# Side-chain swaps in a minibinder against a FliG C-terminal domain protein

The binder covers a mostly helical surface of the flagellar motor switch protein FliG C-terminal domain-containing protein from *Neoasaia chiangmaiensis*. Stretches near both ends of the target sequence form most of this surface, mixing hydrophobic side chains with charged ones. The binder is a three-helix miniprotein of 73 residues.

Target sequence: MADIFNIMENRSGEKILLSLSKTSPEETECIKGLMFTFEDLSRLRPEALTRILAQLDKDILPIALKGATKEQKNVFYRIMSDRAIRLLQDNMEALGSVRLRDVEKAKAEIVFLAKEMNENGEIELDPEENEMVIE

Starting binder: SEAERREVLEAAKRLGAVLIERLGIDTYAPLWPLYREIMKEARKIVPLTPDQRRELRKAMIEHATEYRERRAQ

Modelled complex:
């Protein structure tokens, strides 16, 4: 069996760097316009958000919501049962003080997962994406 | 195989760490295009499981965080 570790590191690293370094200004602006942030979760369809939470590590959401506003929390509450909400609130309280870096990591994981699920076709990030009208 | 998938996962984590350092990635948004390219390369060998993909994402986030902290000193 080939040494997969060496093959990936030597071959793939150079290819990836080349791909990323060739990004044009127009392509960069397109990427920035398509960047999805934690705050954008409020714009997702309930079905998409539900699917994201179903795949998410159970420990992540309580951490991500530490220090969140009521509006930010309600984005998630709207798709959760009353029992799930109580459990989430209990878990957030049980965490006590958390480091800001841990909250940021948790938010990043949720966004990361959402982007991967969108690329795999499991969810849509924008409920108002172009709709084709075909006769 | 499971052994092959584990080997690819470890290689992907190491590649991610190297590229985070070389590209100077100290925030989380730029990790997505990097992760995407790494996953494209990994799939050429073997597709990772959802749990293994989660491990890779967490490892990359952690490395970028550690890199940011080293640079902030």
């Amino acid at each position: 069996m080939a040494d997969i570790f060496n093959i990936m590191e030597n071959r793939s690293g150079e290819k990836i760097l080349l791909s990323l370094s060739k990004t044009s200004p127009e392509e960069t602006e397109c990427i920035k316009g398509l960047m999805f942030t934690f705050e954008d979760l409020s714009r997702l369809r309930p079905e998409a958000l539900t699917r994201i939470l179903a795949q998410l590590d159970k420990d992540i959401l309580p951490i991500a919501l530490k220090g969140a506003t009521k509006e930010q929390k309600n984005v998630f509450y709207r798709i959760m049962s009353d029992r799930a909400i109580r459990l989430l609130q209990d878990n957030m309280e049980a965490l006590g003080s958390v480091r800001l870096r841990d909250v940021e990591k948790a938010k990043a994981e949720i966004v990361f997962l959402a982007k991967e699920m969108n690329e795999n076709g499991e969810i849509e990030l924008d409920p108002e994406e172009n709709e084709m009208v075909i006769e | 195989s499971e052994a092959e998938r584990r080997e690819v996962l470890e290689a992907a984590k190491r590649l991610g760490a190297v590229l985070i350092e070389r590209l100077g990635i100290d925030t989380y948004a730029p990790l997505w295009p990097l992760y995407r390219e790494i996953m494209k390369e990994a799939r050429k060998i073997v597709p990772l499981t959802p749990d293994q993909r989660r491990e890779l994402r967490k490892a990359m986030i952690e490395h970028a965080t550690e890199y940011r902290e080293r640079r902030a000193q």

All structures and binding effects described here are computed rather than measured, and experiments could disagree with them. Each mutant is compared with the parent sequence, meaning the best design up to that point. Swaps are always in the binder.

## 1. Leucine 31 to valine

Changing leucine 31 to valine is predicted to weaken binding. In helix 2 of the parent sequence, Leu31 rests against target Phe112, whereas the mutant cannot be placed reliably on the target. The shorter, β-branched valine may fail to reach the ring.

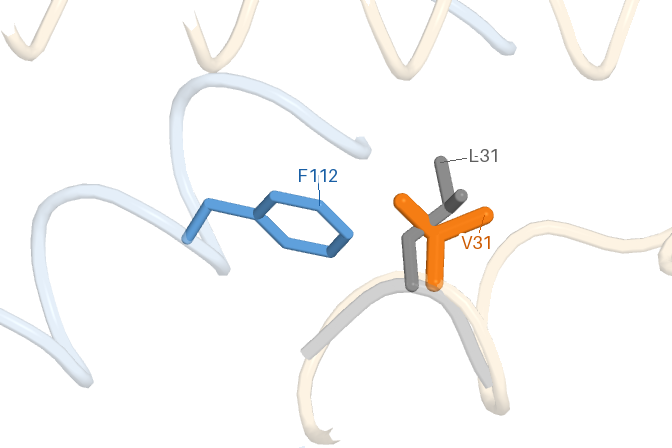
Leucine 31 to valine beside target Phe112, with the old side chain gray, the new one orange and the target blue. The close-ups each come from a single predicted structure, whose polar contacts are dashed; the description keeps to bonds found in a majority of the models.

## 2. Glutamate 4 to phenylalanine, tryptophan 32 to histidine

Together, these swaps are strongly disfavored by the calculation. Binder Glu4 only grazes target Ile4, but Trp32 in helix 2 lies across target Phe112, Lys115, Glu116 and Glu119. No dependable complex emerges for the mutant. Losing the broad indole surface is a plausible cause, although neither swap is tested alone.

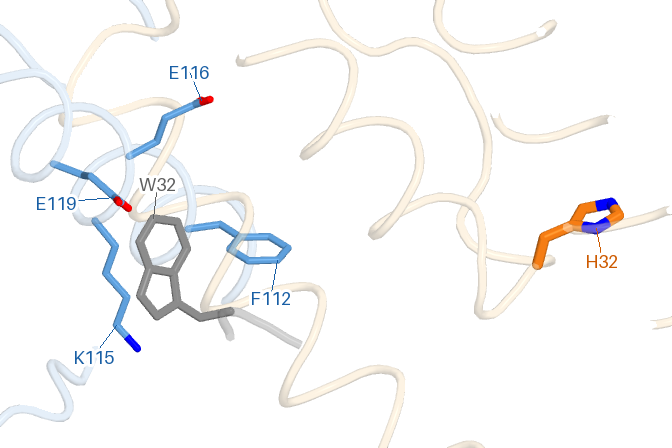
Tryptophan 32 to histidine, overlaid on the earlier design's pose, with target Phe112, Lys115, Glu116 and Glu119.

## 3. Lysine 58 to methionine

This helix 3 swap is predicted to boost binding greatly. Lys58 hardly reaches target Glu109, while methionine packs against it. Elsewhere, binder Ala29 gains contact with target Leu34, and binder Glu41 loses its salt bridge to target Lys15. Nonpolar packing along the glutamate's carbon chain may be worth more than a poorly engaged charge. Met58 is carried forward.

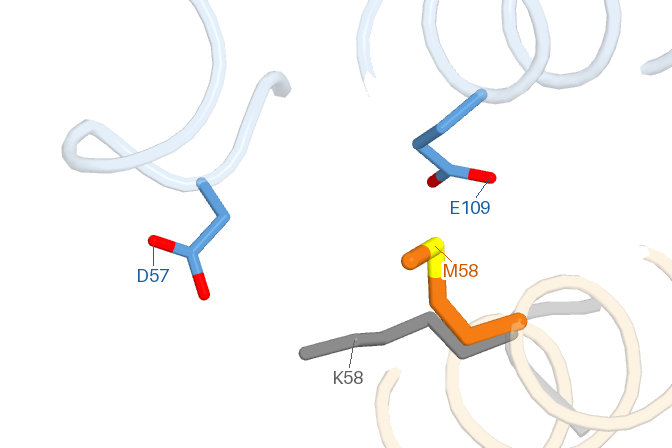
Lysine 58 to methionine, with target Asp57 and Glu109.

## 4. Alanine 12 to serine

Serine at this helix 1 position is computed to be unfavorable. Both side chains merely brush target Met8, and the contact between binder Ala29 and target Leu34 disappears. The local contacts offer no explanation, though serine's lower helix propensity could contribute.

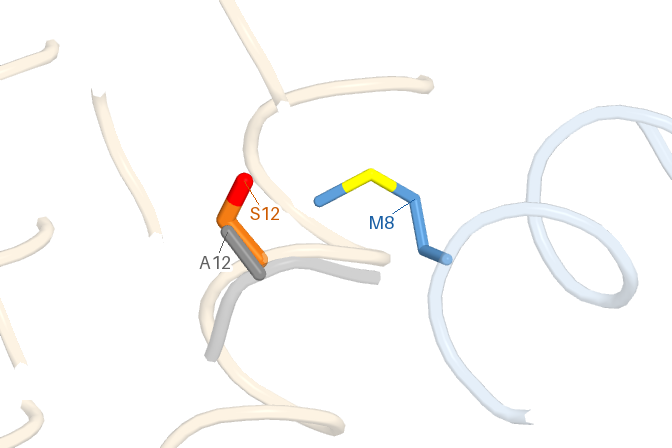
Alanine 12 to serine, next to target Met8.

## 5. Leucine 34 to tryptophan, arginine 36 to aspartate

This pair in helix 2 is predicted to diminish binding sharply. Binder Leu34 sits at the fringe of target Ile16 and Leu20, while Arg36 packs against target Glu119 and forms a salt bridge with it. The mutant has no credible docked arrangement. Aspartate may repel Glu119, tryptophan may be too bulky, or both.

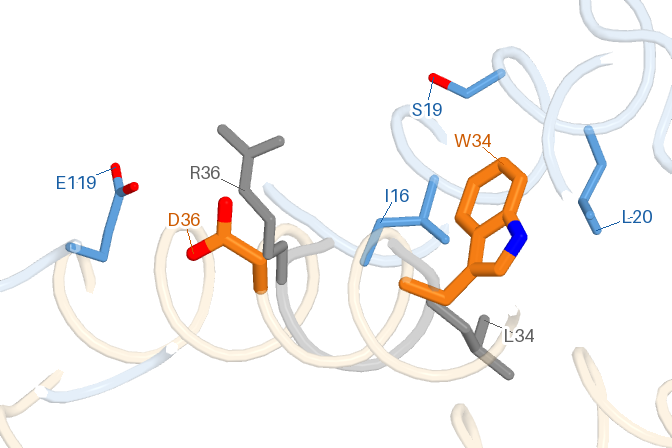
Leucine 34 to tryptophan and arginine 36 to aspartate, with target Ile16, Ser19, Leu20 and Glu119.

## 6. Arginine 57 to phenylalanine

The calculation disfavors this swap. From helix 3, Arg57 forms salt bridges with target Glu109 and Glu116 and lies against Phe112 and Leu113. Phenylalanine keeps only the Phe112 contact. Binder Arg54 also loses its bridge to target Asp57, although binder Tyr28 now touches target Lys105. Aromatic packing apparently replaces only part of what arginine supplies.

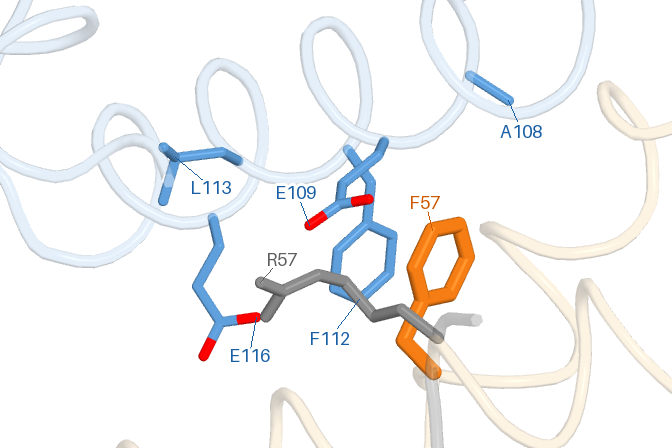
Arginine 57 to phenylalanine, with target Glu109, Phe112, Leu113 and Glu116.

## 7. Leucine 23 to isoleucine

Binding is predicted to weaken with this helix 1 swap. Either isomer contacts target Leu17. Binder Arg22 and Glu41 gain salt bridges to target Glu14 and Lys15, respectively, while binder Glu7 and Ala29 lose contact with target Met1 and Leu34. These mixed changes leave the cause unclear, and show that added salt bridges need not improve a design.

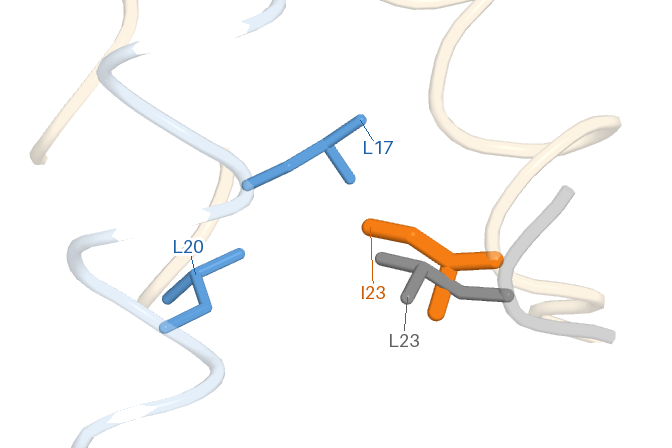
Leucine 23 to isoleucine, near target Leu17 and Leu20.

## 8. Tyrosine 35 to tryptophan, glutamate 69 to arginine

The double mutant is computed to be highly unfavorable. Tyr35 in helix 2 packs against target Phe112 and Glu116 and hydrogen-bonds to the latter, while Glu69 in helix 3 pairs with target Arg101. The mutant's placement is uncertain. Removing the hydroxyl and setting arginine against arginine could each be costly, but their effects cannot be separated.

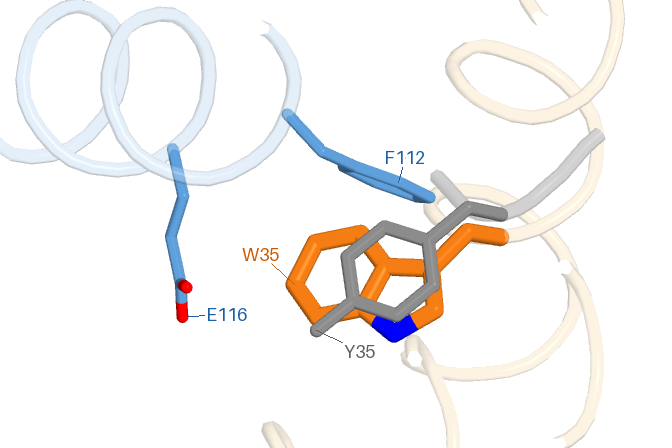
Tyrosine 35 to tryptophan, with target Phe112 and Glu116.

## 9. Glutamate 62 to glutamine

This swap is predicted to weaken binding substantially. Glu62 in helix 3 forms salt bridges with target Arg101 and Lys105, whereas glutamine offers only a hydrogen bond to Lys105. Binder Ala29 and Tyr35 lose their respective contacts with target Leu34 and Phe112, though binder Glu41 regains target Lys15. Because glutamine is nearly the same size as glutamate, the negative charge is probably what matters.

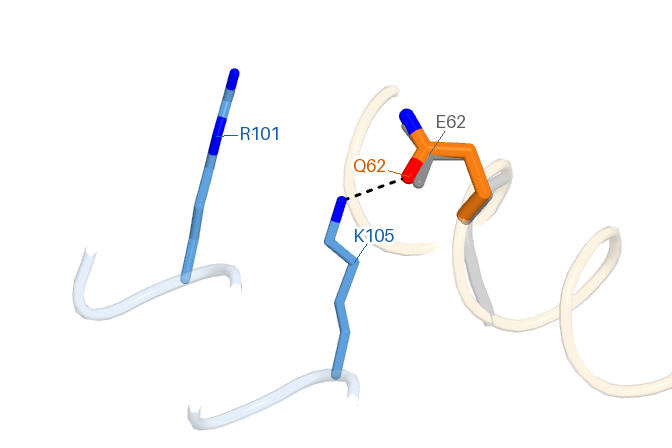
Glutamate 62 to glutamine, with target Arg101 and Lys105.

## 10. Glutamate 4 to leucine, proline 33 to asparagine

The combination is favored by the calculation. Binder position 4 skims target Ile4 before and after. Binder position 33 stays marginally in touch with target Leu20 and trades a glancing contact with target Leu34 for one with Cys30. Binder Tyr35 loses its packing against target Phe112. These contacts do not explain the gain, which might reflect a more regular helix 2 without proline or a nonpolar neighbor for Ile4. Both swaps join the parent sequence.

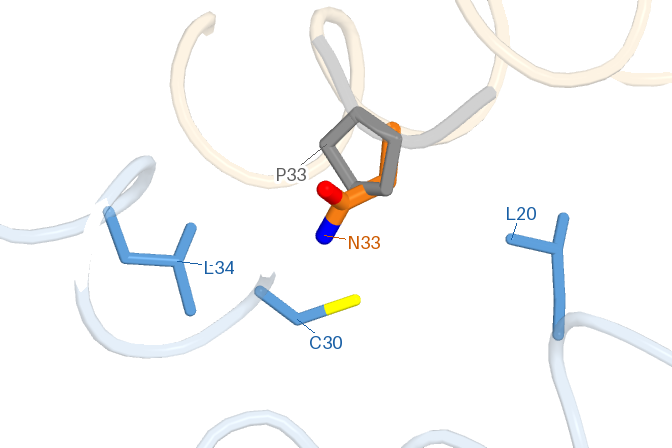
Proline 33 to asparagine, with target Leu20, Cys30 and Leu34.

## 11. Tyrosine 28 to leucine

Leucine here is predicted to diminish binding. Tyr28 in helix 2 covers target Glu104 and Ala108, while leucine meets Ala108 and Phe112. Binder Val8 also loses contact with target Ile4. The longer aromatic side chain may be better suited to reaching Glu104.

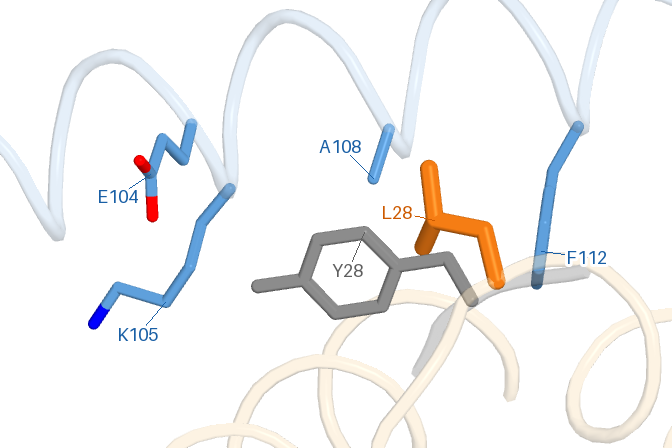
Tyrosine 28 to leucine, with target Glu104, Lys105, Ala108 and Phe112.

## 12. Arginine 14 to asparagine, isoleucine 61 to leucine

These swaps are computed to be roughly neutral, and the parent sequence is retained. In helix 1, Arg14 leans on target Phe5, whereas asparagine only brushes Phe5 and Glu9. In helix 3, Leu61 keeps isoleucine's contacts with target Ala108, Glu109 and Phe112 but not Lys105. Binder Val8 again loses target Ile4. The swaps may both be tolerated or may offset each other.

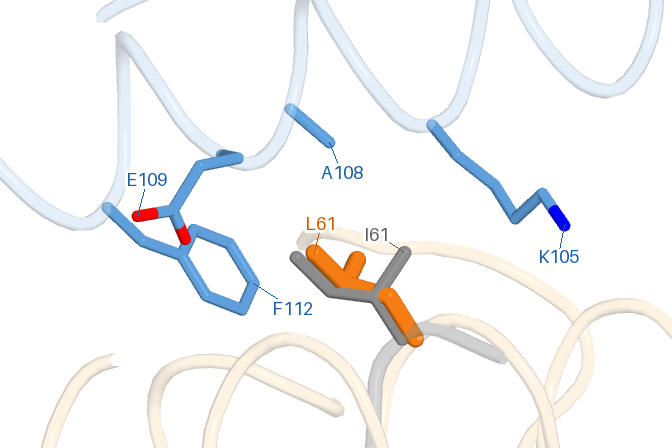
Isoleucine 61 to leucine, with target Lys105, Ala108, Glu109 and Phe112.

## 13. Isoleucine 45 to leucine, arginine 57 to lysine

The calculation strongly disfavors this pair. Ile45 in helix 2 contacts target Met8, and Arg57 spans target Glu109 and Glu116. Although both swaps are conservative, the mutant yields no trustworthy complex, and this result alone cannot assign the loss to either.

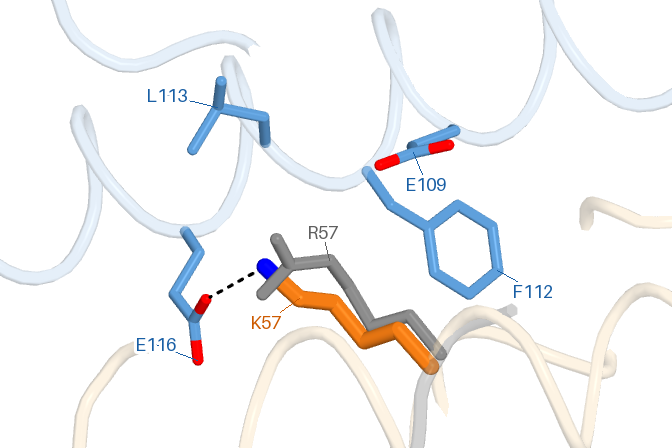
Arginine 57 to lysine in the double mutant, with target Glu109, Phe112, Leu113 and Glu116.

## 14. Arginine 57 to lysine

Alone, this swap is predicted to weaken binding severely. The binder again lacks a reliable placement, so lysine suffices for a large loss without the swap at position 45. Arginine's flat guanidinium group can probably engage both target glutamates while the side chain packs against Phe112. Since uncharged phenylalanine costs less, albeit in an earlier parent sequence, shape and packing seem to matter alongside charge.

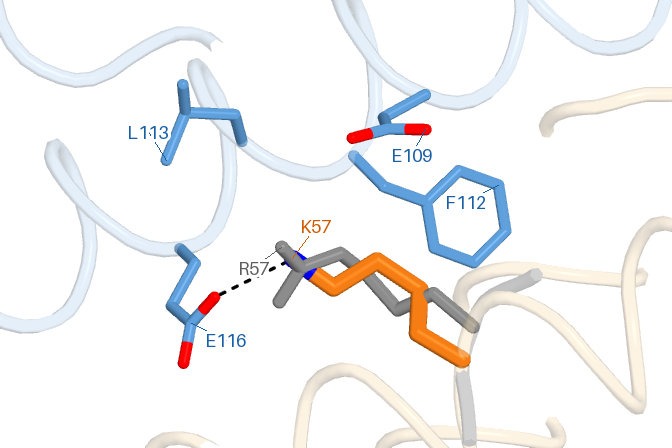
Arginine 57 to lysine, with target Glu109, Phe112, Leu113 and Glu116.

## 15. Leucine 31 to tyrosine

Tyrosine at this position is computed to be very unfavorable. Leu31 lies against target Phe112, but the mutant's contacts cannot be assigned with confidence. With smaller valine and larger tyrosine both disfavored, the site appears to need a close steric fit.

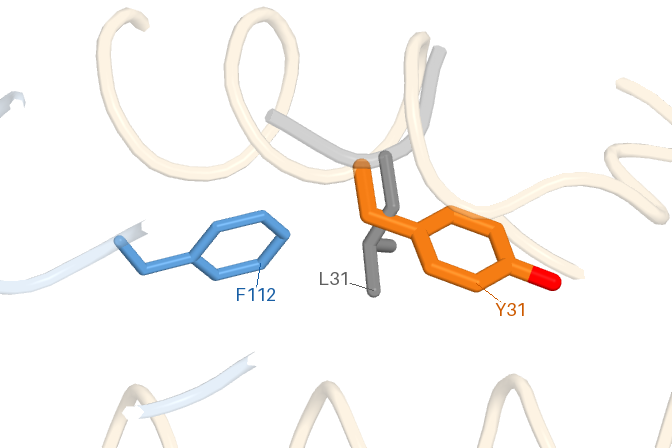
Leucine 31 to tyrosine, beside target Phe112.

## 16. Lysine 44 to glutamate

This charge reversal is predicted to strengthen binding. Lys44 in helix 2 places a positive charge close to target Lys15, whereas glutamate forms a salt bridge with it. Turning repulsion into attraction is the likely explanation, and Glu44 is kept.

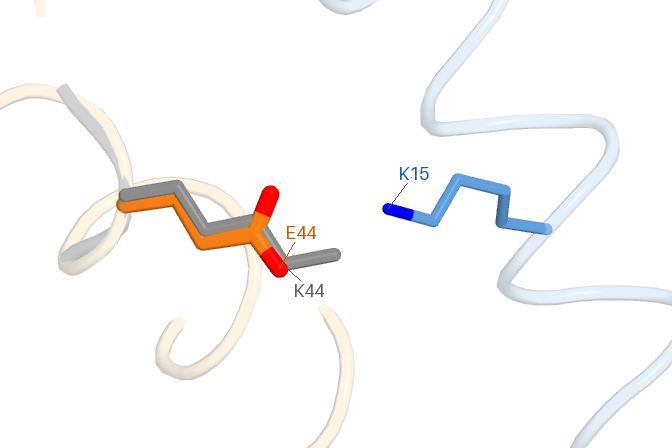
Lysine 44 to glutamate, with target Lys15.

## Final design and target preferences

The best design is mutant 16, which combines glutamate 4 to leucine, proline 33 to asparagine, lysine 44 to glutamate and lysine 58 to methionine. The calculation strongly favors it over the start and models its interface with confidence.

Final binder: SEALRREVLEAAKRLGAVLIERLGIDTYAPLWNLYREIMKEAREIVPLTPDQRRELRMAMIEHATEYRERRAQ

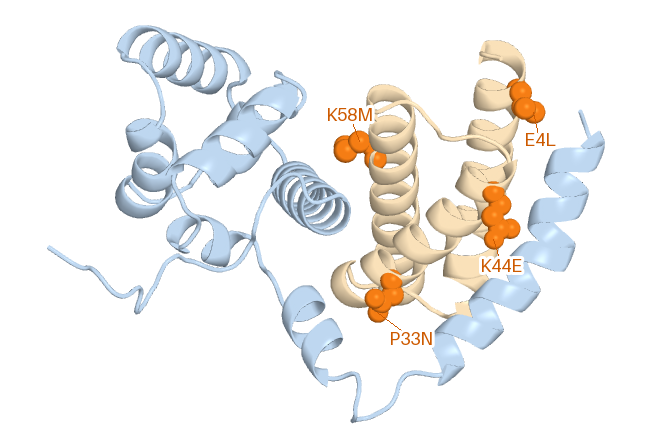
The final complex, with the target pale blue, the binder pale orange and side chains that differ from the start as orange spheres.

The predictions favor close packing around target Phe112, supplied by binder Tyr28, Leu31, Trp32, Arg57 and Ile61, with Met58 against neighboring target Glu109. They also favor matched charges: binder Arg57 between target Glu109 and Glu116, binder Glu62 against target Arg101 and Lys105, and binder Glu44 opposite target Lys15. In helix 1, Ala12 is preferred to serine and Leu23 to isoleucine. Support for binder Leu4, Trp32, Asn33, Tyr35, Arg36 and Glu69 is less direct, because they change only in pairs.

By these predictions, a binder should avoid a like charge beside target Lys15, a neutral amide at position 62, a resized side chain at position 31 and lysine in place of Arg57.